# Side-chain swaps in a minibinder against a durum wheat kinesin light chain

The surface this binder covered was mostly helical, a stretch of leucine, isoleucine and valine side chains bordered by charged residues. It belonged to a kinesin light chain from Triticum turgidum subsp. durum, possibly a single domain of it. All structures and binding outcomes here were computed, not measured.

Target sequence: MMFHSTELMNLKQLDEAENLRRKILHIMELSKGWDSFGTTMAAVQLSVTVVTLGKLRESEELLQRCLAVRKKILSEDHIQVASILVYLAKLSLLRIISDIKVNNDLCRSHLVRGKRLVNDSIRIAEKILNPLREDQKKPKNAFGIELERRIAATGILVCFPPTHKGIYLPLICS

Starting binder, 67 residues: MRKEKRIKLLEFFLKNGKGSKESLDEIEEIVENFPDDLLDEVIDLIEQYKEIADRASFYIKELAKFD

This is the structural model for those sequences.
Amino acid sequence: MMFHSTELMNLKQLDEAENLRRKILHIMELSKGWDSFGTTMAAVQLSVTVVTLGKLRESEELLQRCLAVRKKILSEDHIQVASILVYLAKLSLLRIISDIKVNNDLCRSHLVRGKRLVNDSIRIAEKILNPLREDQKKPKNAFGIELERRIAATGILVCFPPTHKGIYLPLICS
Amino acid sequence: MRKEKRIKLLEFFLKNGKGSKESLDEIEEIVENFPDDLLDEVIDLIEQYKEIADRASFYIKELAKFD
């Protein structure tokens, strides 16, 4: 009963966050357009909130929308596309658990899809980051460095939370 | 152990699906009865997912050093 009371408080805060983030998304759609990068950022924030509330179908719709927009305005191999793939992989994992009683074949399809999404996100991250690590010299041009830096700073923090396994927890925010 | 894997599965769902419509008892029953072959594959996928999150955090920190 005490755990239930605490969980109800957290759900109320999540409901309030959902309402606010829906308003922000709507404002971004009106001011910056449906297909702008900033609007996809607002949609991702809403998707994280609604997935935590158990609204998996709505979260997938938001993320697939973000994926399509980011692929069009950036590229298929962009780190900001990979961040959406990571969110979709998490969603596939949650669907496996929630759908296991309904249909074993459906859960297998979520598993296959999740594996593909994780592998694609890893491929993109390694393609972008391995040349920087292996080549201790600067990248080919300063414009490319600045663009990659700005994209990584704004997008990866949202998608990839810090870990406890010896990686320094204060990310670029410090 | 499959017991440890079921605990990991339960922890993942509770941390990431807190607003789920399923009650805690339903989630525990789902996890306890989760098929063994799917359990192994799902846990492997969860670990891969966690590692991409860990790697991304590390790479973001390294990129910040060049500013």

Initially, the binder's third helix laid L45, Y49 and I52 along the target, while F12 and F13 in its first helix covered target L93, L94 and I97. Each step was made on the baseline, the best design up to that point.

## Step 1: S57->K and I60->W

This variant was predicted to bind about as strongly as the baseline. Neither third-helix position had a steady contact before. Afterwards the lysine still had none and the tryptophan only grazed target I156, so both were set aside.

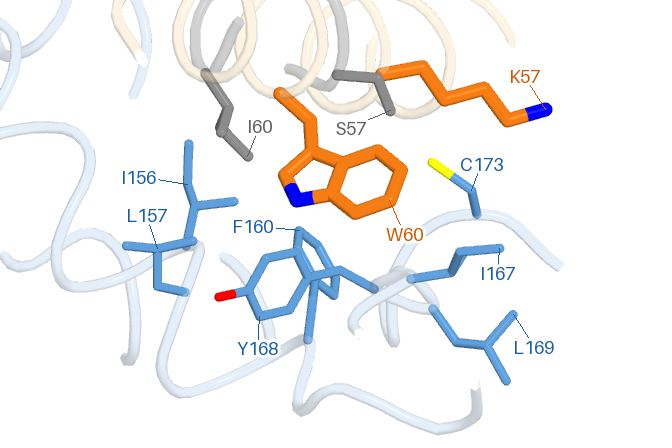
S57->K and I60->W, with old side chains gray, new ones orange and target residues, including I156, L157 and F160, blue. Dashes in these pictures mark polar contacts in a single prediction; the text counts only contacts that most of the models share.

## Step 2: A64->V

Given A64->V, the variant was expected to roughly equal the baseline in binding. Near the end of the third helix, neither alanine nor valine reached the target consistently, and alanine stayed.

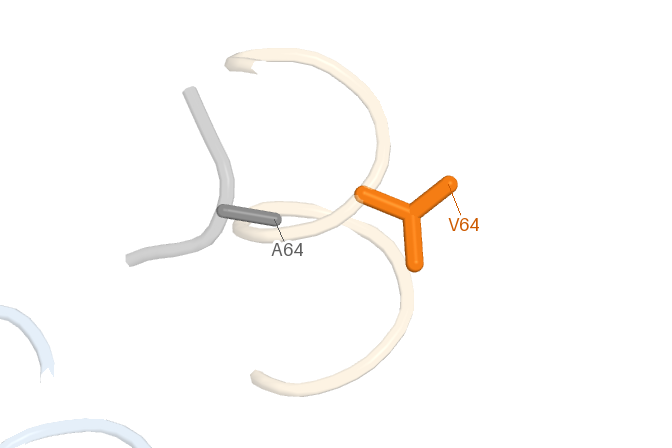
A64->V, with the old binder laid onto the new pose and no target residue close enough to draw.

## Step 3: L9->W, V42->I and R55->K

The binder bearing these swaps was predicted to engage the target far less tightly than the baseline. In the first helix, W9 added target I96 to leucine's contact with I97. In the third, I42 extended from target I96 to L93 and L111, and K55 preserved the salt bridge to target E126. The pose shifted and binder P35 left target I100, but these contacts hardly explained so large a loss. None of the swaps was kept.

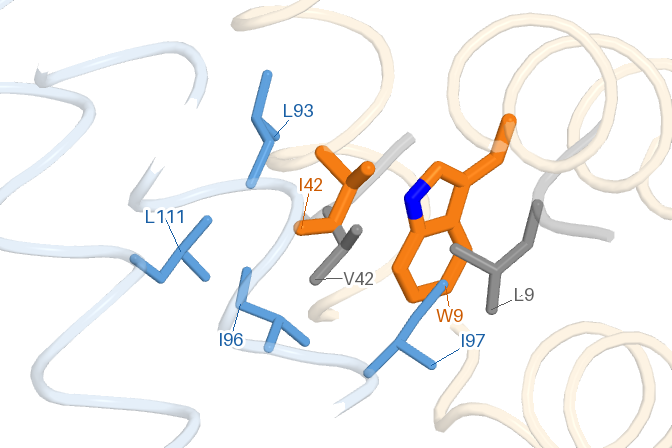
L9->W and V42->I beside target L93, I96, I97 and L111.

## Step 4: L9->S and G17->I

This variant was computed to bind far less strongly and was dropped. Binder L9 had rested on target I97, and loop residue G17 had brushed target L94. The variant could not be placed reliably, so its contacts were unknown. Serine may have removed hydrophobic support, or isoleucine may have restricted a turn that needed glycine's flexibility.

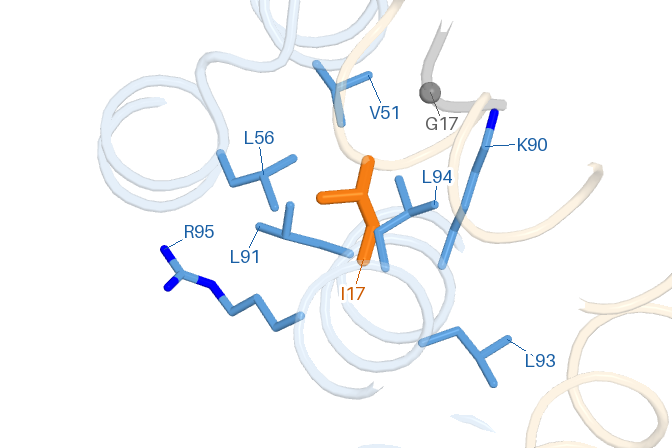
G17->I laid onto the earlier pose, near target K90, L93 and L94.

## Step 5: K18->R

With K18->R, binding was expected to stay about level with the baseline. The loop lysine had lain against target T52, whereas arginine skimmed target L94, and binder G19 lost its backbone hydrogen bond to T52. Conserving charge had not conserved contacts, and lysine remained.

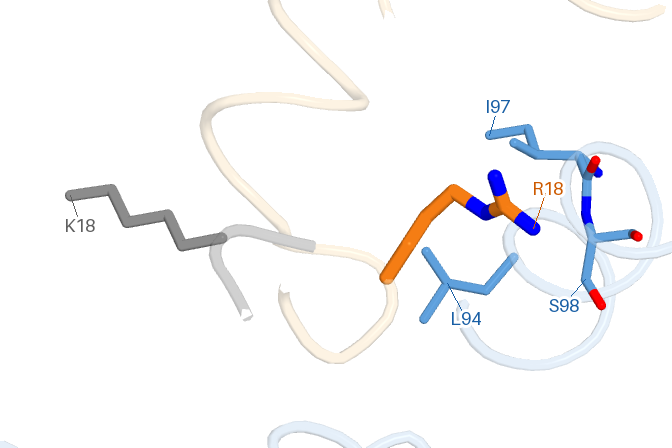
K18->R near target L94, I97 and S98, with the old binder laid onto the new pose.

## Step 6: L38->F and L45->P

With these third-helix swaps, the modelled binder engaged the target far less tightly, and both were discarded. F38 added target I96, I100 and C107 to the existing contact with R108. However, L45 had spanned target L93, L111, G114, K115 and V118, and proline retained only L93 and K115. Binder N16 and E41 also lost polar links to target K90 and K115, respectively. Proline lacks the backbone NH that a helix uses for hydrogen bonding, making it the likelier cause, though it was not tried alone.

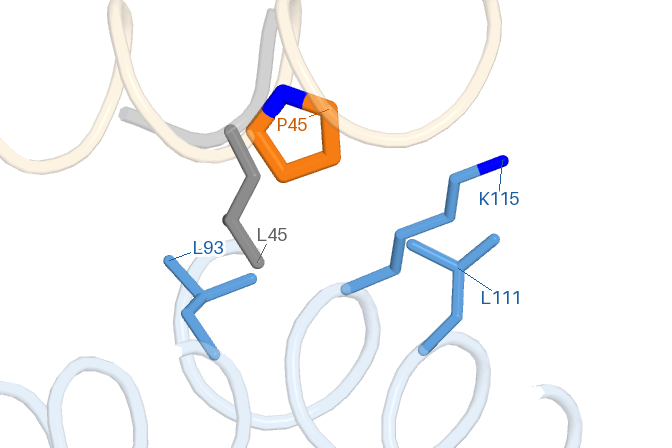
L45->P beside target L93, L111 and K115, with the old binder laid onto the new pose.

## Step 7: N16->L, F34->Y and F58->E

This variant was predicted to bind less strongly, leaving the baseline unchanged. First-helix L16 touched target K90 and L93 but could not reproduce asparagine's hydrogen bond to K90. Loop residue 34 stayed on target I96 and I100, and third-helix residue 58 remained without a steady partner. The missing bond may have mattered, as may contacts lost at binder L9, G19 and V42.

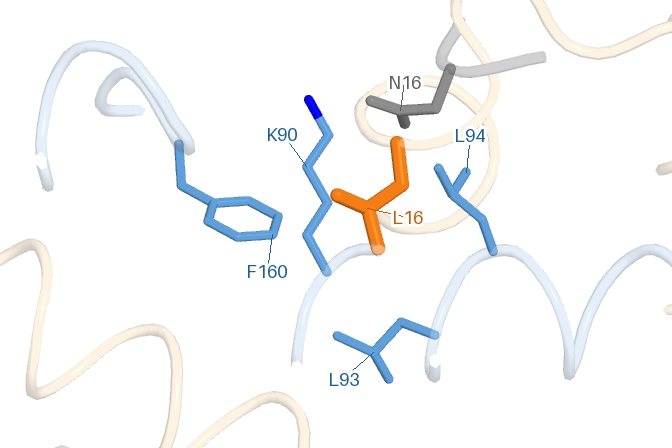
N16->L among target K90, L93, L94 and F160.

## Step 8: K18->M

Given K18->M, the variant was expected to about match the baseline. Methionine traded target T52 for I97 and S98, and binder G19 again lost its hydrogen bond. Positive charge seemed dispensable here, but with no clear gain, lysine stayed.

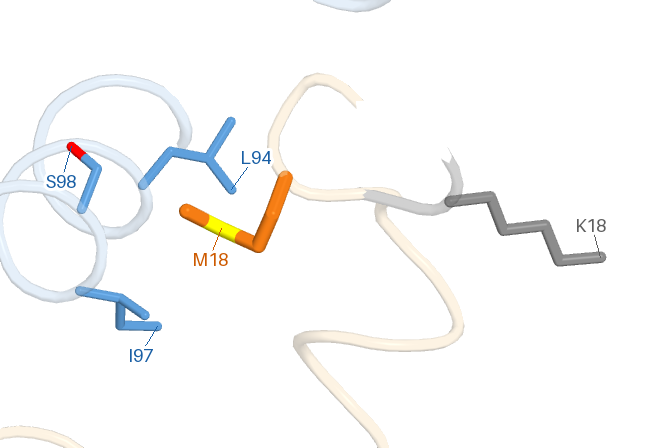
K18->M near target L94, I97 and S98, with the old binder laid onto the new pose.

## Step 9: A56->F

The binder bearing A56->F was predicted to engage the target more tightly than the baseline. Alanine had made no steady contact from the third helix, whereas phenylalanine, in a shifted pose, reached target I79, A82 and A125. The larger side chain plausibly buried a nonpolar patch that had been left open. This variant became the baseline.

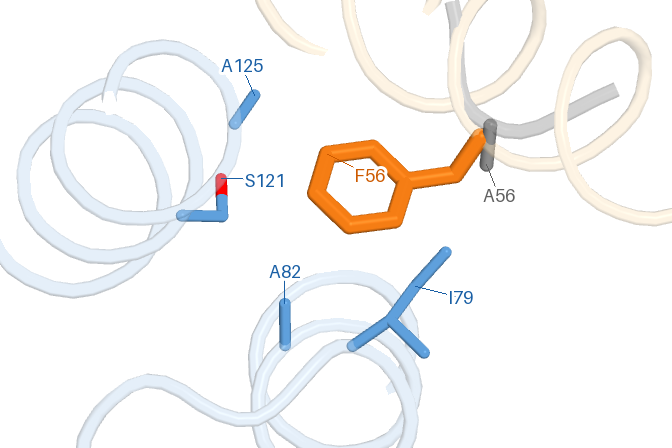
A56->F beside target I79, A82, S121 and A125, with the old binder laid onto the new pose.

## Step 10: S20->L, V42->T and L63->F

This variant was computed to bind more strongly, and all three swaps were carried forward. Binder positions 20 and 63 had lacked steady contacts. Now loop residue L20 met target L94 and I97, while third-helix F63 nestled among target V44, V48, L63, S83, I84 and Y87. T42 exchanged valine's packing against target I96 for glancing contacts, and binder N16 lost its hydrogen bond. Added hydrophobic burial may have outweighed the losses, but no single swap could be credited.

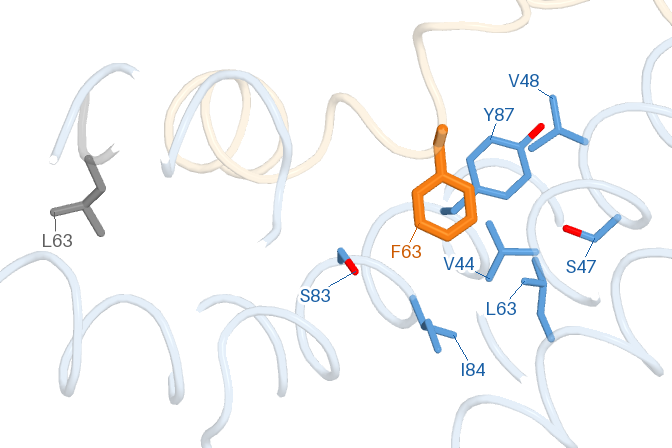
L63->F among target V44, V48, I84 and Y87, with the old binder laid onto the new pose.

## Step 11: L20->Q and T42->I

Given this pair, binding was expected to fall short of the baseline, so neither was kept. Q20 left target L94 and I97 for target L56, while I42 settled against target L93 and I96. Binder F13 and I30 lost hydrophobic contacts. Polar glutamine may have suited this surface poorly, although isoleucine at 42 had now appeared in two losing variants.

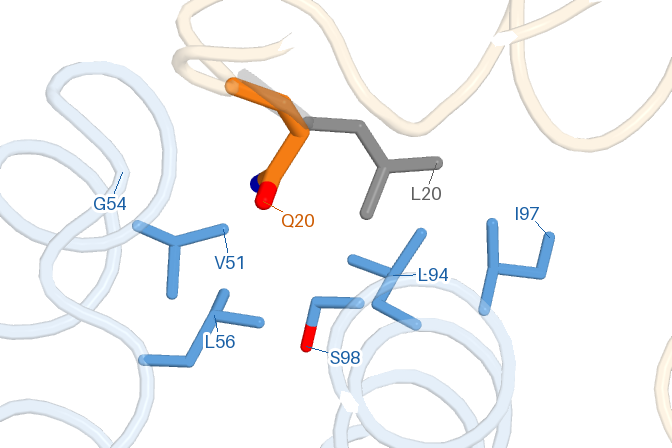
L20->Q near target L56, L94 and I97.

## Step 12: Y49->D, I60->V and K61->Y

The binder bearing these third-helix swaps was computed to hold the target far less tightly and was rejected. Y49 had covered target V86, K90 and L93, but aspartate met only V118. Binder residues 60 and 61, previously against target S83 and A153, made only faint contacts. Replacing an aromatic ring with a charge on a largely nonpolar surface was the most plausible cost, though unproven.

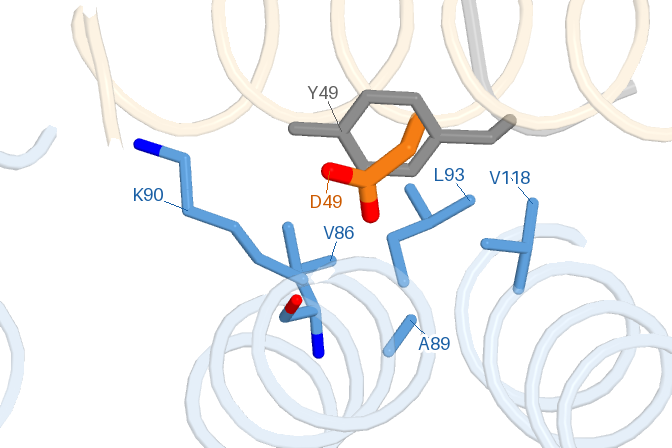
Y49->D beside target V86, K90, L93 and V118.

## Step 13: F12->L, Q48->E and E62->D

This variant was predicted to bind far less strongly, and the baseline stood. L12 lost phenylalanine's contact with target L93. In the third helix, D62 lost both target V44 and the salt bridge to target R70, while residue 48 still just brushed target V118. Binder L20 also came away from target L94 and I97. The seemingly conservative swaps at 12 and 62 may have left side chains too short for their partners.

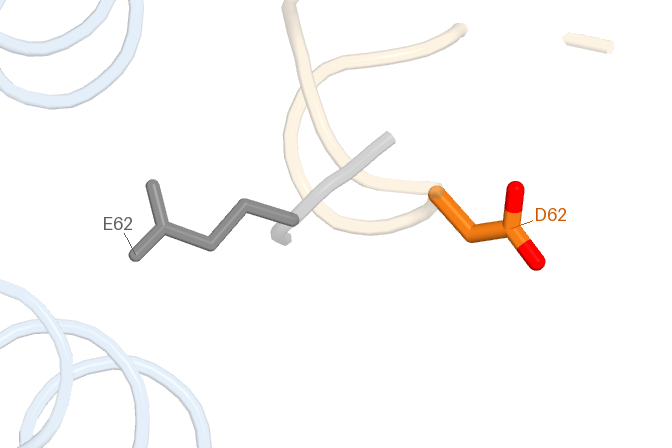
E62->D, with the old binder laid onto the new pose and no target residue near enough to draw.

## Step 14: N16->M, K18->N and F34->W

With these swaps, binding was expected to fall far short of the baseline, and none was retained. Binder N16 had leaned on target K90, K18 had grazed target T52, and F34 had covered target I96. No dependable pose emerged for the variant, so contacts could not explain the loss.

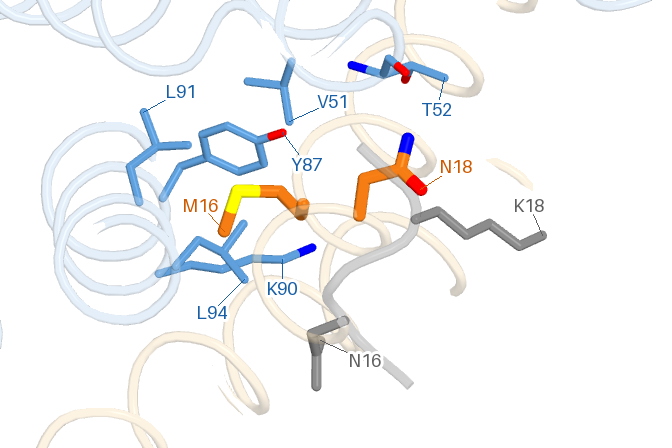
N16->M and K18->N laid onto the earlier pose, near target T52, K90 and L94.

## Step 15: F13->M and Y59->F

The binder bearing this pair was predicted to engage the target about as tightly as the baseline. M13 kept target I97 but gave up L93 and L94. Third-helix F59 kept target I79 and L129 and added A152 through G155. Loss and gain may have cancelled, and neither swap was adopted.

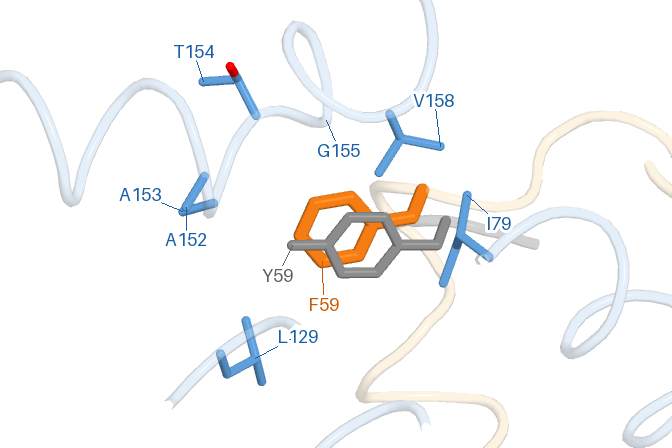
Y59->F beside target I79, L129 and A152 through G155.

## Step 16: M1->S and F56->L

This variant was predicted to bind more strongly and became the baseline. The binder's first residue had no steady contact in either form. Binder L56 kept target I79, A82 and V86 but gave up S121, A125 and L129. As the pose shifted, binder N16 regained its hydrogen bond to target K90 and binder I60 reached target I79, while binder E62 lost its salt bridge. Leucine may have covered the patch that alanine missed while seating better than phenylalanine, though M1->S could also have contributed.

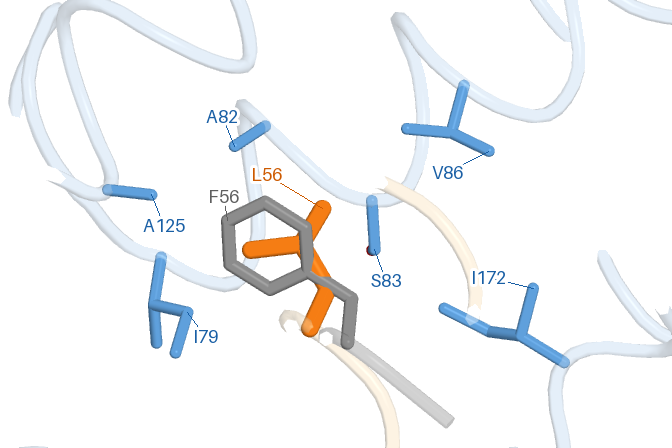
F56->L beside target I79, A82 and V86, with the old binder laid onto the new pose.

## What this target wants from a binder

The best design carried M1->S, S20->L, V42->T, A56->L and L63->F, and was predicted to bind far more strongly than the start.

Final sequence: SRKEKRIKLLEFFLKNGKGLKESLDEIEEIVENFPDDLLDETIDLIEQYKEIADRLSFYIKEFAKFD

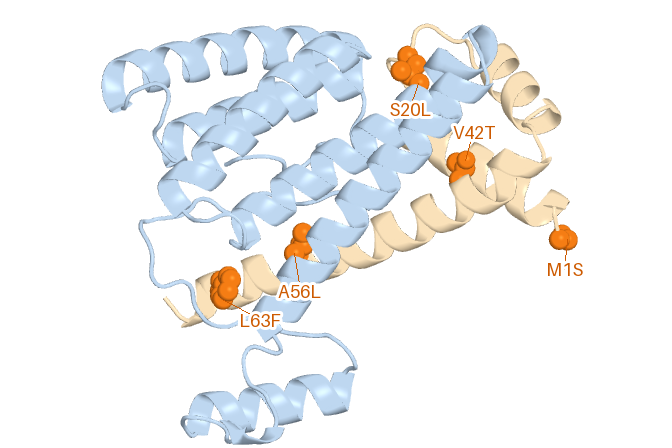
The final complex, with the target pale blue, the binder pale orange and side chains that differ from the start as orange spheres.

The predictions favored a hydrophobic third-helix face, with binder L45, Y49 and I52 covering the region around target V86, L93 and V118, and aromatic F12 and F13 alongside. They also favored a nonpolar side chain larger than alanine at binder position 56. Leucine at 20 and phenylalanine at 63 were supported only together with T42, and ended up against target L56 and I79, respectively. At the rim, binder N16 hydrogen-bonded to target K90, and acidic E26, D37 and E41 paired with the target's basic K101, R108 and K115.

On the evidence of combined swaps, the predictions argued against proline at binder position 45, aspartate at 49, glutamine at 20 and a smaller side chain at 12. Added bulk brought no predicted gain where it scarcely reached the target.